# A nanobody against a Knr4/Smi1-like protein

## The starting interface

The starting design was a 124-residue nanobody set against a Knr4/Smi1-like domain-containing protein from Bacillota, which it gripped mainly through its three CDR loops.

Target sequence: MELLTIDQIISIIEEETLGIDSEIREGIVLNQTELPVSELDRLKKQLQIQDLDAIFRKYILAYNWGQVGFLSYQFGYEDGTSLTWLINRNLEYNDYSTLQKRGLIIIANGNPYTILLDCQFGAVYALDAEMTYDEKIWLAPDFLVFVRAMGTTQSAVWKGCESDFIHLMTRIGHASSLIFWQSLVGVYD

Starting design: QVQLQESGGGLVQAGGSLRLSCAASGRTYGIPIMGWFRQAPGKEREFVAAVRMIGGSTYYADSVKGRFTISRDNAKNTVFLQMNSLKPEDTAVYYCAGMRAFRDPRLSDSYSYWGKGTQVTVSS

Predicted starting complex, target first:
Amino acid sequence: MELLTIDQIISIIEEETLGIDSEIREGIVLNQTELPVSELDRLKKQLQIQDLDAIFRKYILAYNWGQVGFLSYQFGYEDGTSLTWLINRNLEYNDYSTLQKRGLIIIANGNPYTILLDCQFGAVYALDAEMTYDEKIWLAPDFLVFVRAMGTTQSAVWKGCESDFIHLMTRIGHASSLIFWQSLVGVYD
Amino acid sequence: QVQLQESGGGLVQAGGSLRLSCAASGRTYGIPIMGWFRQAPGKEREFVAAVRMIGGSTYYADSVKGRFTISRDNAKNTVFLQMNSLKPEDTAVYYCAGMRAFRDPRLSDSYSYWGKGTQVTVSS
Repeated sequence: MELLTIDQIISIIEEETLGIDSEIREGIVLNQTELPVSELDRLKKQLQIQDLDAIFRKYILAYNWGQVGFLSYQFGYEDGTSLTWLINRNLEYNDYSTLQKRGLIIIANGNPYTILLDCQFGAVYALDAEMTYDEKIWLAPDFLVFVRAMGTTQSAVWKGCESDFIHLMTRIGHASSLIFWQSLVGVYD
Repeated sequence: QVQLQESGGGLVQAGGSLRLSCAASGRTYGIPIMGWFRQAPGKEREFVAAVRMIGGSTYYADSVKGRFTISRDNAKNTVFLQMNSLKPEDTAVYYCAGMRAFRDPRLSDSYSYWGKGTQVTVSS
């Protein structure tokens, strides 16, 4: 098993959700879009970000993330025709000043983790309410690898291949991140 | 293992209201949708309502739209079904259900986890 490409993830979502009403599929189907670069300028200004990882810049503009989620994790929960959802999520966070000082932004939420991205280097982390920021769990080297891993997890659950996915993540990921991936596939019973 | 526990059922007169609760316990990570089904004696189990646990999108069977409201507690993997304007035909055992991965919320086969059910009886 290898990490799926975004195109493969999109194809699998379309196959698995065929025949479901569009209103119910909303936020599961990853739709291509072309947000203007001015949205990145607005994001950087509002969140006081000096630099954004190039991979994050490319992919955050290329798809509508506003209502998209994988399994129990959600990027946005509202209209994704702008980056307003991303700006608001960070500004509404109680500890936003610490995130800003550390060069981190929230890119997704789920149970139990908040998903953070390092603005300068693009690494993706998980943080729960009981952790300090130094205890955050590394998940992926960049946004693209993170999205591919999340989509591959969802495909593995749909196809009943959870063990093969965990084996893959043991091979390519950090040992410390396995608790996140195991929790995501639901292999506790 | 995920365990689902329903509560709040009982006897109520037609036109009345009941609020059902379903608490998920155990390892509850990765439940994208929770929902309610019901089964009257001698009938097939039918879909009532469902909610996405993240994002909050809802879906209802036509027979309950405008009368029933599904909601969730965003911290605790708990869902509620507020049932108003109850009719005798709403009499059934109500089951809470949860998914492992997103599938059609109207289909019972989409759900992997099931509660034991709670009886709702609506008298005329």

Residues are numbered sequentially along each chain, not by an antibody scheme. All structures and outcomes here were computed, and none was checked by experiment.

In CDR1, Tyr29 lay against the target's Asn111, Pro112, Ser183 and Tyr188. In CDR2, Arg52 hydrogen-bonded to the target's Gln74 and Glu26 backbone. CDR3 stretched from the target's Val185, past the helix bearing Val157 and Trp158, to the loop containing Ile20, Ile24 and Ile28. Each candidate was made from the working design, the best so far, and compared with it.

## The CDR1 edge and the CDR3 core

Arg27Lys left predicted binding about the same. Arginine had only grazed the target's Tyr188, and lysine rested against it, but this exchange of long, positive side chains was not kept.

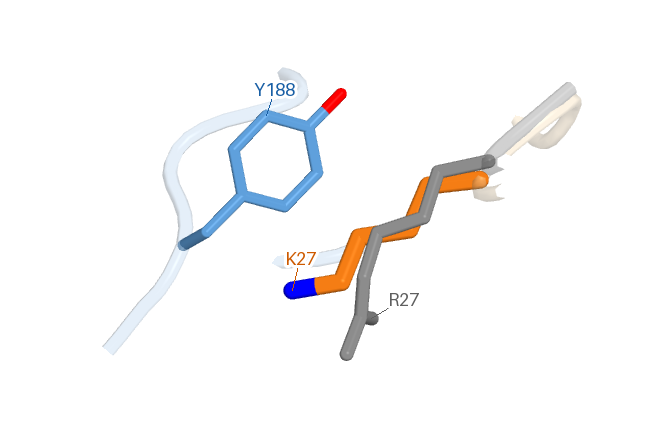
Arg27Lys beside the target's Tyr188, with the old side chain gray, the new one orange and target residues blue. In every panel, a dashed line is a polar contact in that particular model; the text goes by what most predictions agree on, which may be fewer bonds.

Arg103Leu was predicted to bind far worse. Arginine had lain against the target's Trp158 and hydrogen-bonded to its backbone, whereas the leucine candidate had no reliable pose. Leucine has no side-chain hydrogen-bond donor, so hydrophobic bulk alone was probably insufficient here.

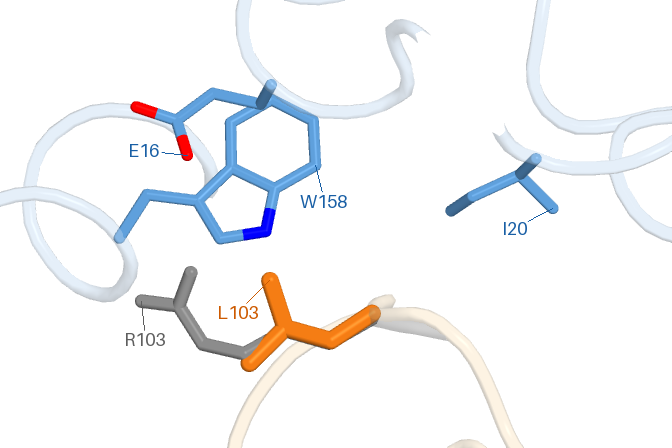
Arg103Leu, overlaid on the earlier pose, with the target's Glu16, Ile20 and Trp158.

Tyr29Phe with Arg103Gly came out far behind in the prediction, also without a dependable pose. The pair removed a hydroxyl from the ring near the target's Pro112 and the whole side chain that had met Trp158. The leucine result made Arg103 the likelier cause, although the two effects could not be separated.

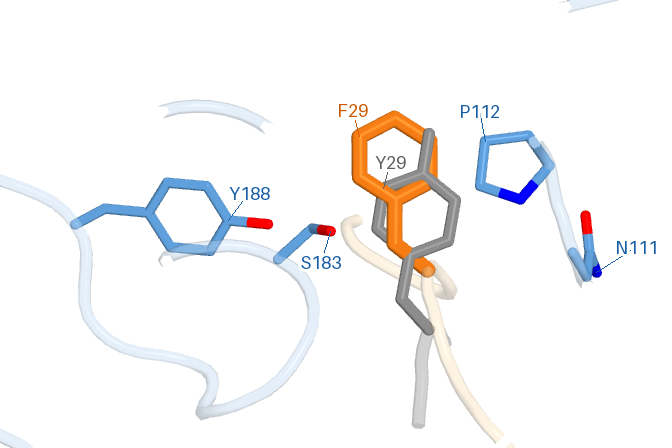
Tyr29Phe with the target's Asn111, Pro112, Ser183 and Tyr188.

Phe102Tyr was predicted to impair binding. Phenylalanine had nestled against the target's Ile24 and Ile28 while its backbone bonded to Trp158. The tyrosine candidate could not be placed with confidence; a hydroxyl may be costly to bury among such nonpolar neighbours.

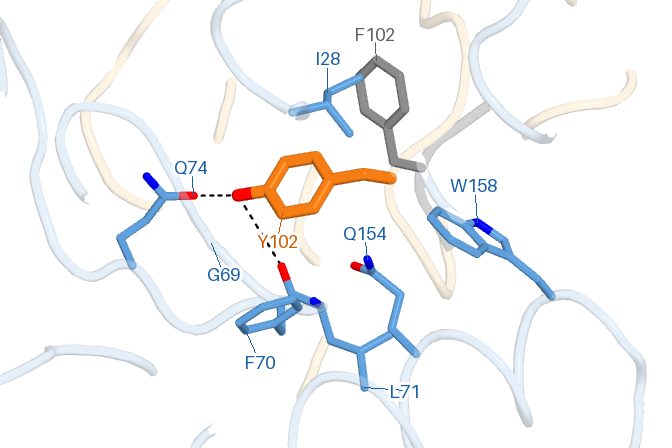
Phe102Tyr among target residues including Ile28, Leu71, Gln74 and Trp158.

Arg100Tyr was predicted to bind much worse and yielded no trustworthy pose. Arginine had formed a salt bridge with the target's Glu162 and a hydrogen bond to the Val185 backbone. A rigid, neutral ring presumably could not reproduce that arrangement, and the starting design remained the working design.

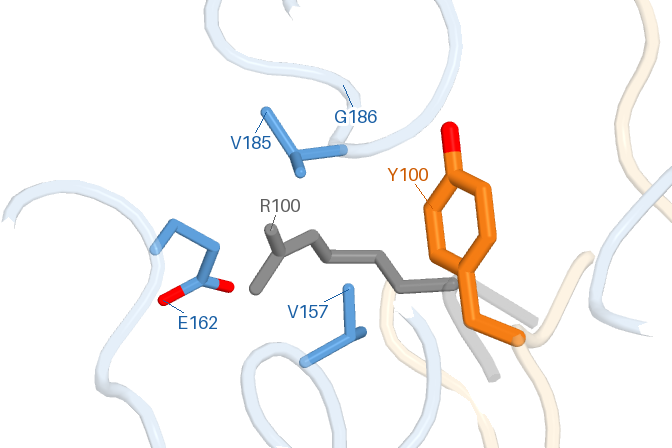
Arg100Tyr, overlaid on the earlier pose, with the target's Val157, Glu162, Val185 and Gly186.

## CDR1 beside the target's Ser72

Pro32Ala came out ahead in the prediction and became the working design. Proline had barely reached the target's Leu71, and alanine only brushed Leu71 and Ser72. The larger changes lay elsewhere: the binder's Tyr29 backbone bonded to the target's Ser72, Ala101 settled against Trp158, and Arg52 moved its backbone hydrogen bond from the target's Glu26 to Gly27. Removing proline's constraint may have let the loops seat better.

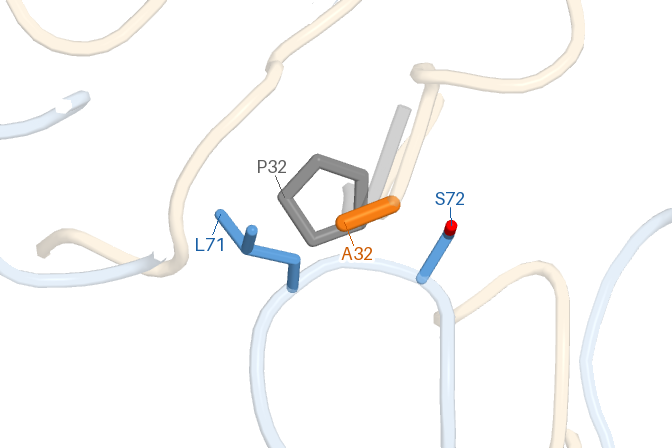
Pro32Ala beside the target's Leu71 and Ser72.

Ile31Ala made little difference to predicted binding and was set aside. Both side chains only skimmed the target's Ser72. The binder's Tyr29 lost its contacts with Ser72, Asn111 and Pro112, perhaps offset by Thr28 meeting the target's Ser183 and Arg52 regaining the Glu26 backbone.

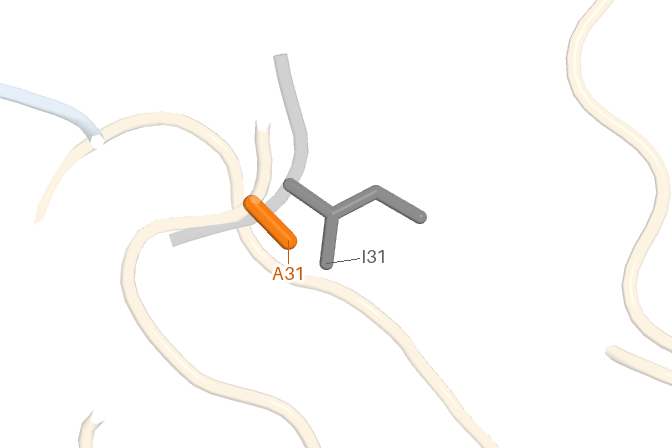
Ile31Ala, with no target residue near enough to be drawn.

## CDR2 beside the target's Tyr77

Ile54Val came out level in the prediction and was not adopted. In the working design, isoleucine lay against the target's Tyr77 and Gly110. Valine also touched Gln74 and Asn109, but this wider contact brought no evident benefit.

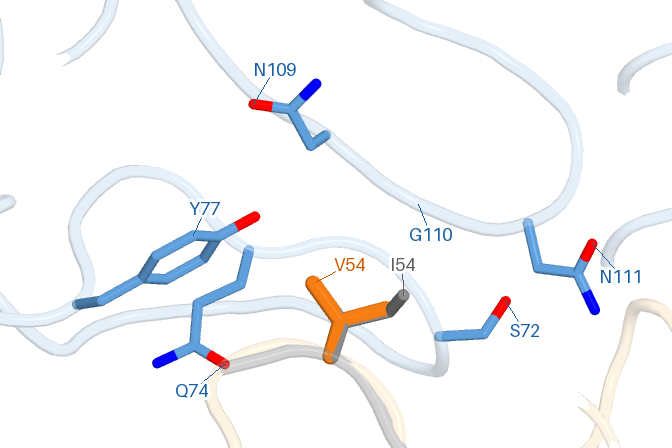
Ile54Val with the target's Gln74, Tyr77, Asn109 and Gly110.

Ile54Gln was predicted to improve binding and was carried forward. Glutamine kept the contact with the target's Gly110 and hydrogen-bonded to Tyr77, against which isoleucine had merely rested. An amide probably suited this fairly polar patch better than either hydrocarbon side chain.

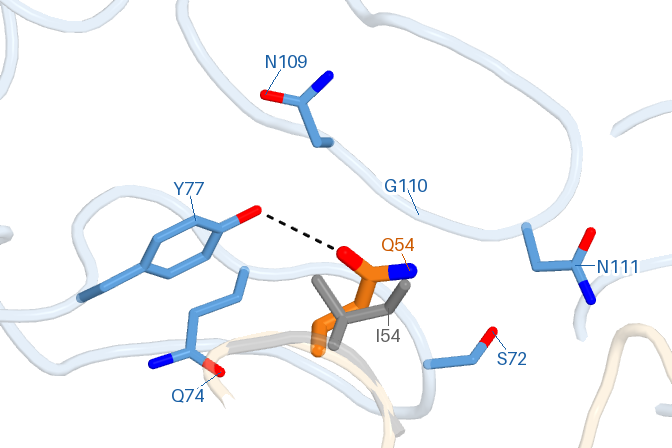
Ile54Gln with the target's Gln74, Tyr77, Asn109 and Gly110.

## Contacts across the three loops

Tyr29Phe with Arg100His was predicted to bind worse. Phenylalanine stayed on the target's Asn111 and Pro112 but lost Ser183 and the backbone bond to Ser72. Histidine touched the target's Val157 and Val185 and bonded to the Leu184 backbone, but lacked arginine's salt bridge to Glu162 and bond to Val185. A shorter, largely neutral residue at 100 may have been the problem, though neither substitution was tested alone.

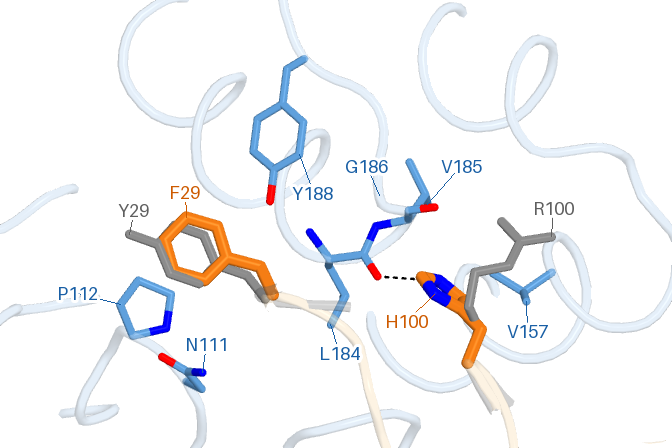
Tyr29Phe and Arg100His with the target's Asn111, Pro112, Val157, Leu184 and Val185.

Arg52Lys with Phe102Ile came out behind in the prediction. Lysine kept arginine's bond to the target's Gly27 backbone and added bonds to Gln74 and the Gln67 backbone. Isoleucine retained the target's Ile28 and Trp158 but no longer reached Ile24, which the binder's Arg106 also left. Poorer hydrophobic packing may have outweighed the new hydrogen bonds, but the pairing left this uncertain.

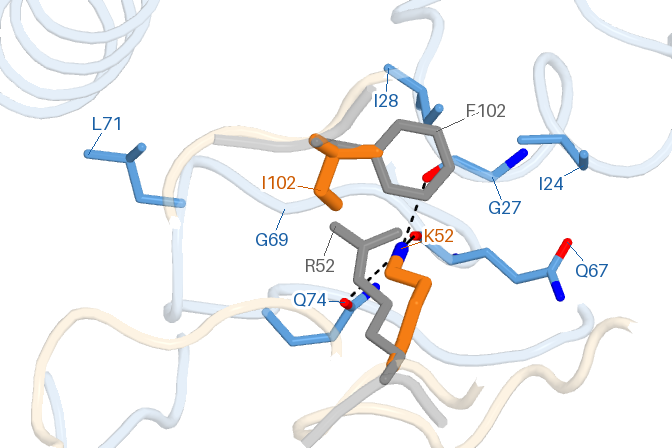
Arg52Lys and Phe102Ile with the target's Ile24, Gly27, Ile28, Gln67 and Gln74.

Thr28Asp was predicted to bind better and joined the working design. Threonine had scarcely touched the target's Asn111, whereas aspartate lay against Tyr188, which the binder's Arg27 released. The binder's Tyr29 lost Ser72 and Ser183, while Arg52, Tyr59 and Arg100 gained hydrogen bonds to the target backbone at Glu26, Ile24 and Ser183, respectively. Aspartate formed no salt bridge, so the benefit may have come from this wider resettling.

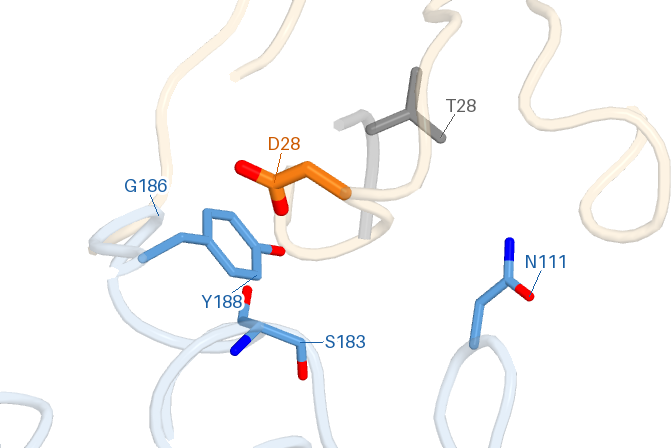
Thr28Asp with the target's Asn111, Ser183, Gly186 and Tyr188.

## Along the target's Ile20–Glu26 loop

Asp104Asn was predicted to impair binding and was discarded. Both residues rested on the target's Ile20, so the direct contact did not explain the result. Elsewhere, Tyr59 lost its bond to the target's Ile24, Phe102 left Thr17, and Arg52 shifted from Glu26 to Gly27. The negative charge may have helped organize the arginine-rich CDR3.

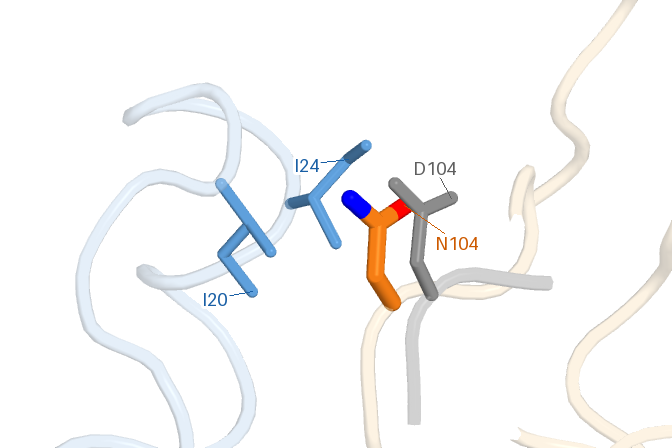
Asp104Asn beside the target's Ile20 and Ile24.

Gly55Ile with Ser57Lys was predicted to improve binding, and both substitutions were retained. Glycine had hardly met the target's Tyr77, but isoleucine packed against it and Gln74. Serine had made no lasting contact, whereas lysine formed a salt bridge with the target's Glu26 and bonded to the Glu23 backbone. The binder's Arg52 also gained contact with Ile28. Added packing and charge pairing were both plausible contributors, and their shares remained unknown.

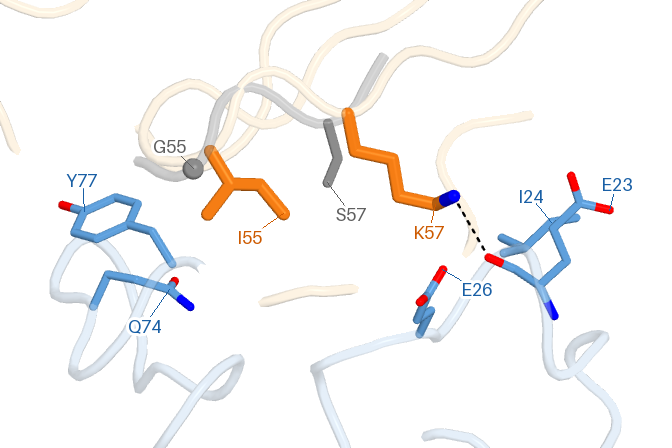
Gly55Ile and Ser57Lys with the target's Glu23, Glu26, Gln74 and Tyr77.

Tyr59Leu with Arg100Asp came out far behind in the prediction, in a shifted pose, and was dropped. Leucine touched the target's Asp21 and Ile24 but lost tyrosine's bond to the Ile24 backbone. Arginine had bonded to the target backbone at Ser183 and Leu184 and rested on Val185; aspartate only grazed Leu71 and Val157. A short, negative side chain cannot donate those bonds, which likely contributed, although the loss at 59 may also have mattered.

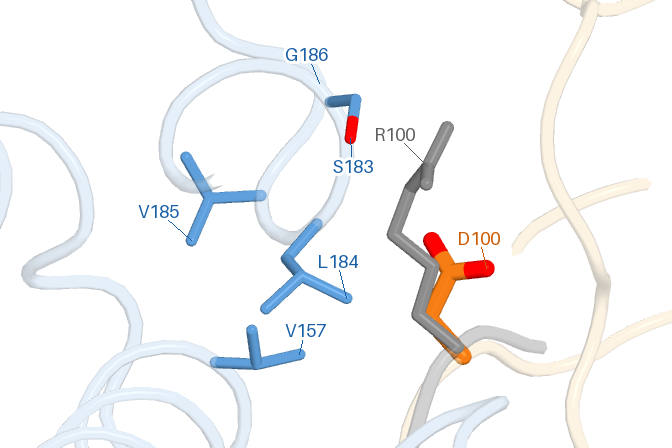
Arg100Asp with the target's Val157, Ser183, Leu184, Val185 and Gly186.

## The resulting design

The best design carried Thr28Asp, Pro32Ala, Ile54Gln, Gly55Ile and Ser57Lys. It was predicted to bind far better than the starting design, with a confidently modelled interface.

Final design: QVQLQESGGGLVQAGGSLRLSCAASGRDYGIAIMGWFRQAPGKEREFVAAVRMQIGKTYYADSVKGRFTISRDNAKNTVFLQMNSLKPEDTAVYYCAGMRAFRDPRLSDSYSYWGKGTQVTVSS

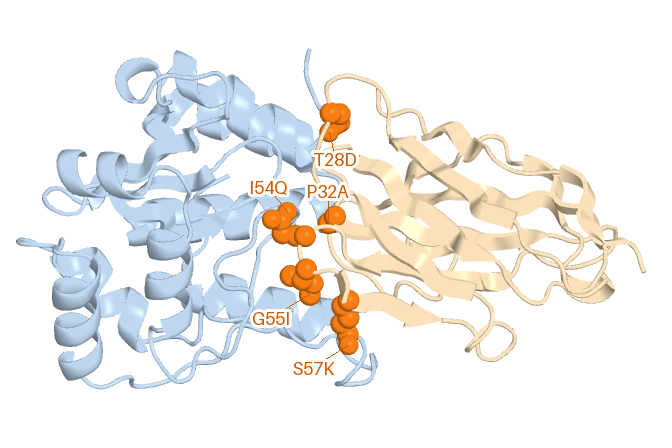
The final complex, with the target pale blue, the binder pale orange and side chains that differ from the start as orange spheres.

## What this target asks of a binder

The predictions favored preserving the CDR3 core. Binder position 100 suited arginine, which could reach the target backbone at Ser183 and Leu184. Position 102 suited phenylalanine against the target's Ile24 and Ile28. Arg103 lay on Trp158 and, in the final model, paired with the target's Glu16, while position 104 preferred aspartate to asparagine.

Around that core, the predictions favored a hydrogen-bonding glutamine at 54, and the combination of hydrophobic Ile55 by the target's Tyr77 with positive Lys57 by its Glu26. Arg52 and Tyr59 held the target's Ile24–Glu26 backbone, and Tyr29 covered its Asn111 and Pro112, though none was varied alone. CDR1 did better with aspartate at 28 and alanine in place of proline at 32, and tolerated the substitutions tried at 27 and 31.

The predictions argued against replacing Arg100 or Arg103, adding a hydroxyl to Phe102, or neutralizing Asp104. Every candidate that altered one of these CDR3 residues was predicted to bind worse.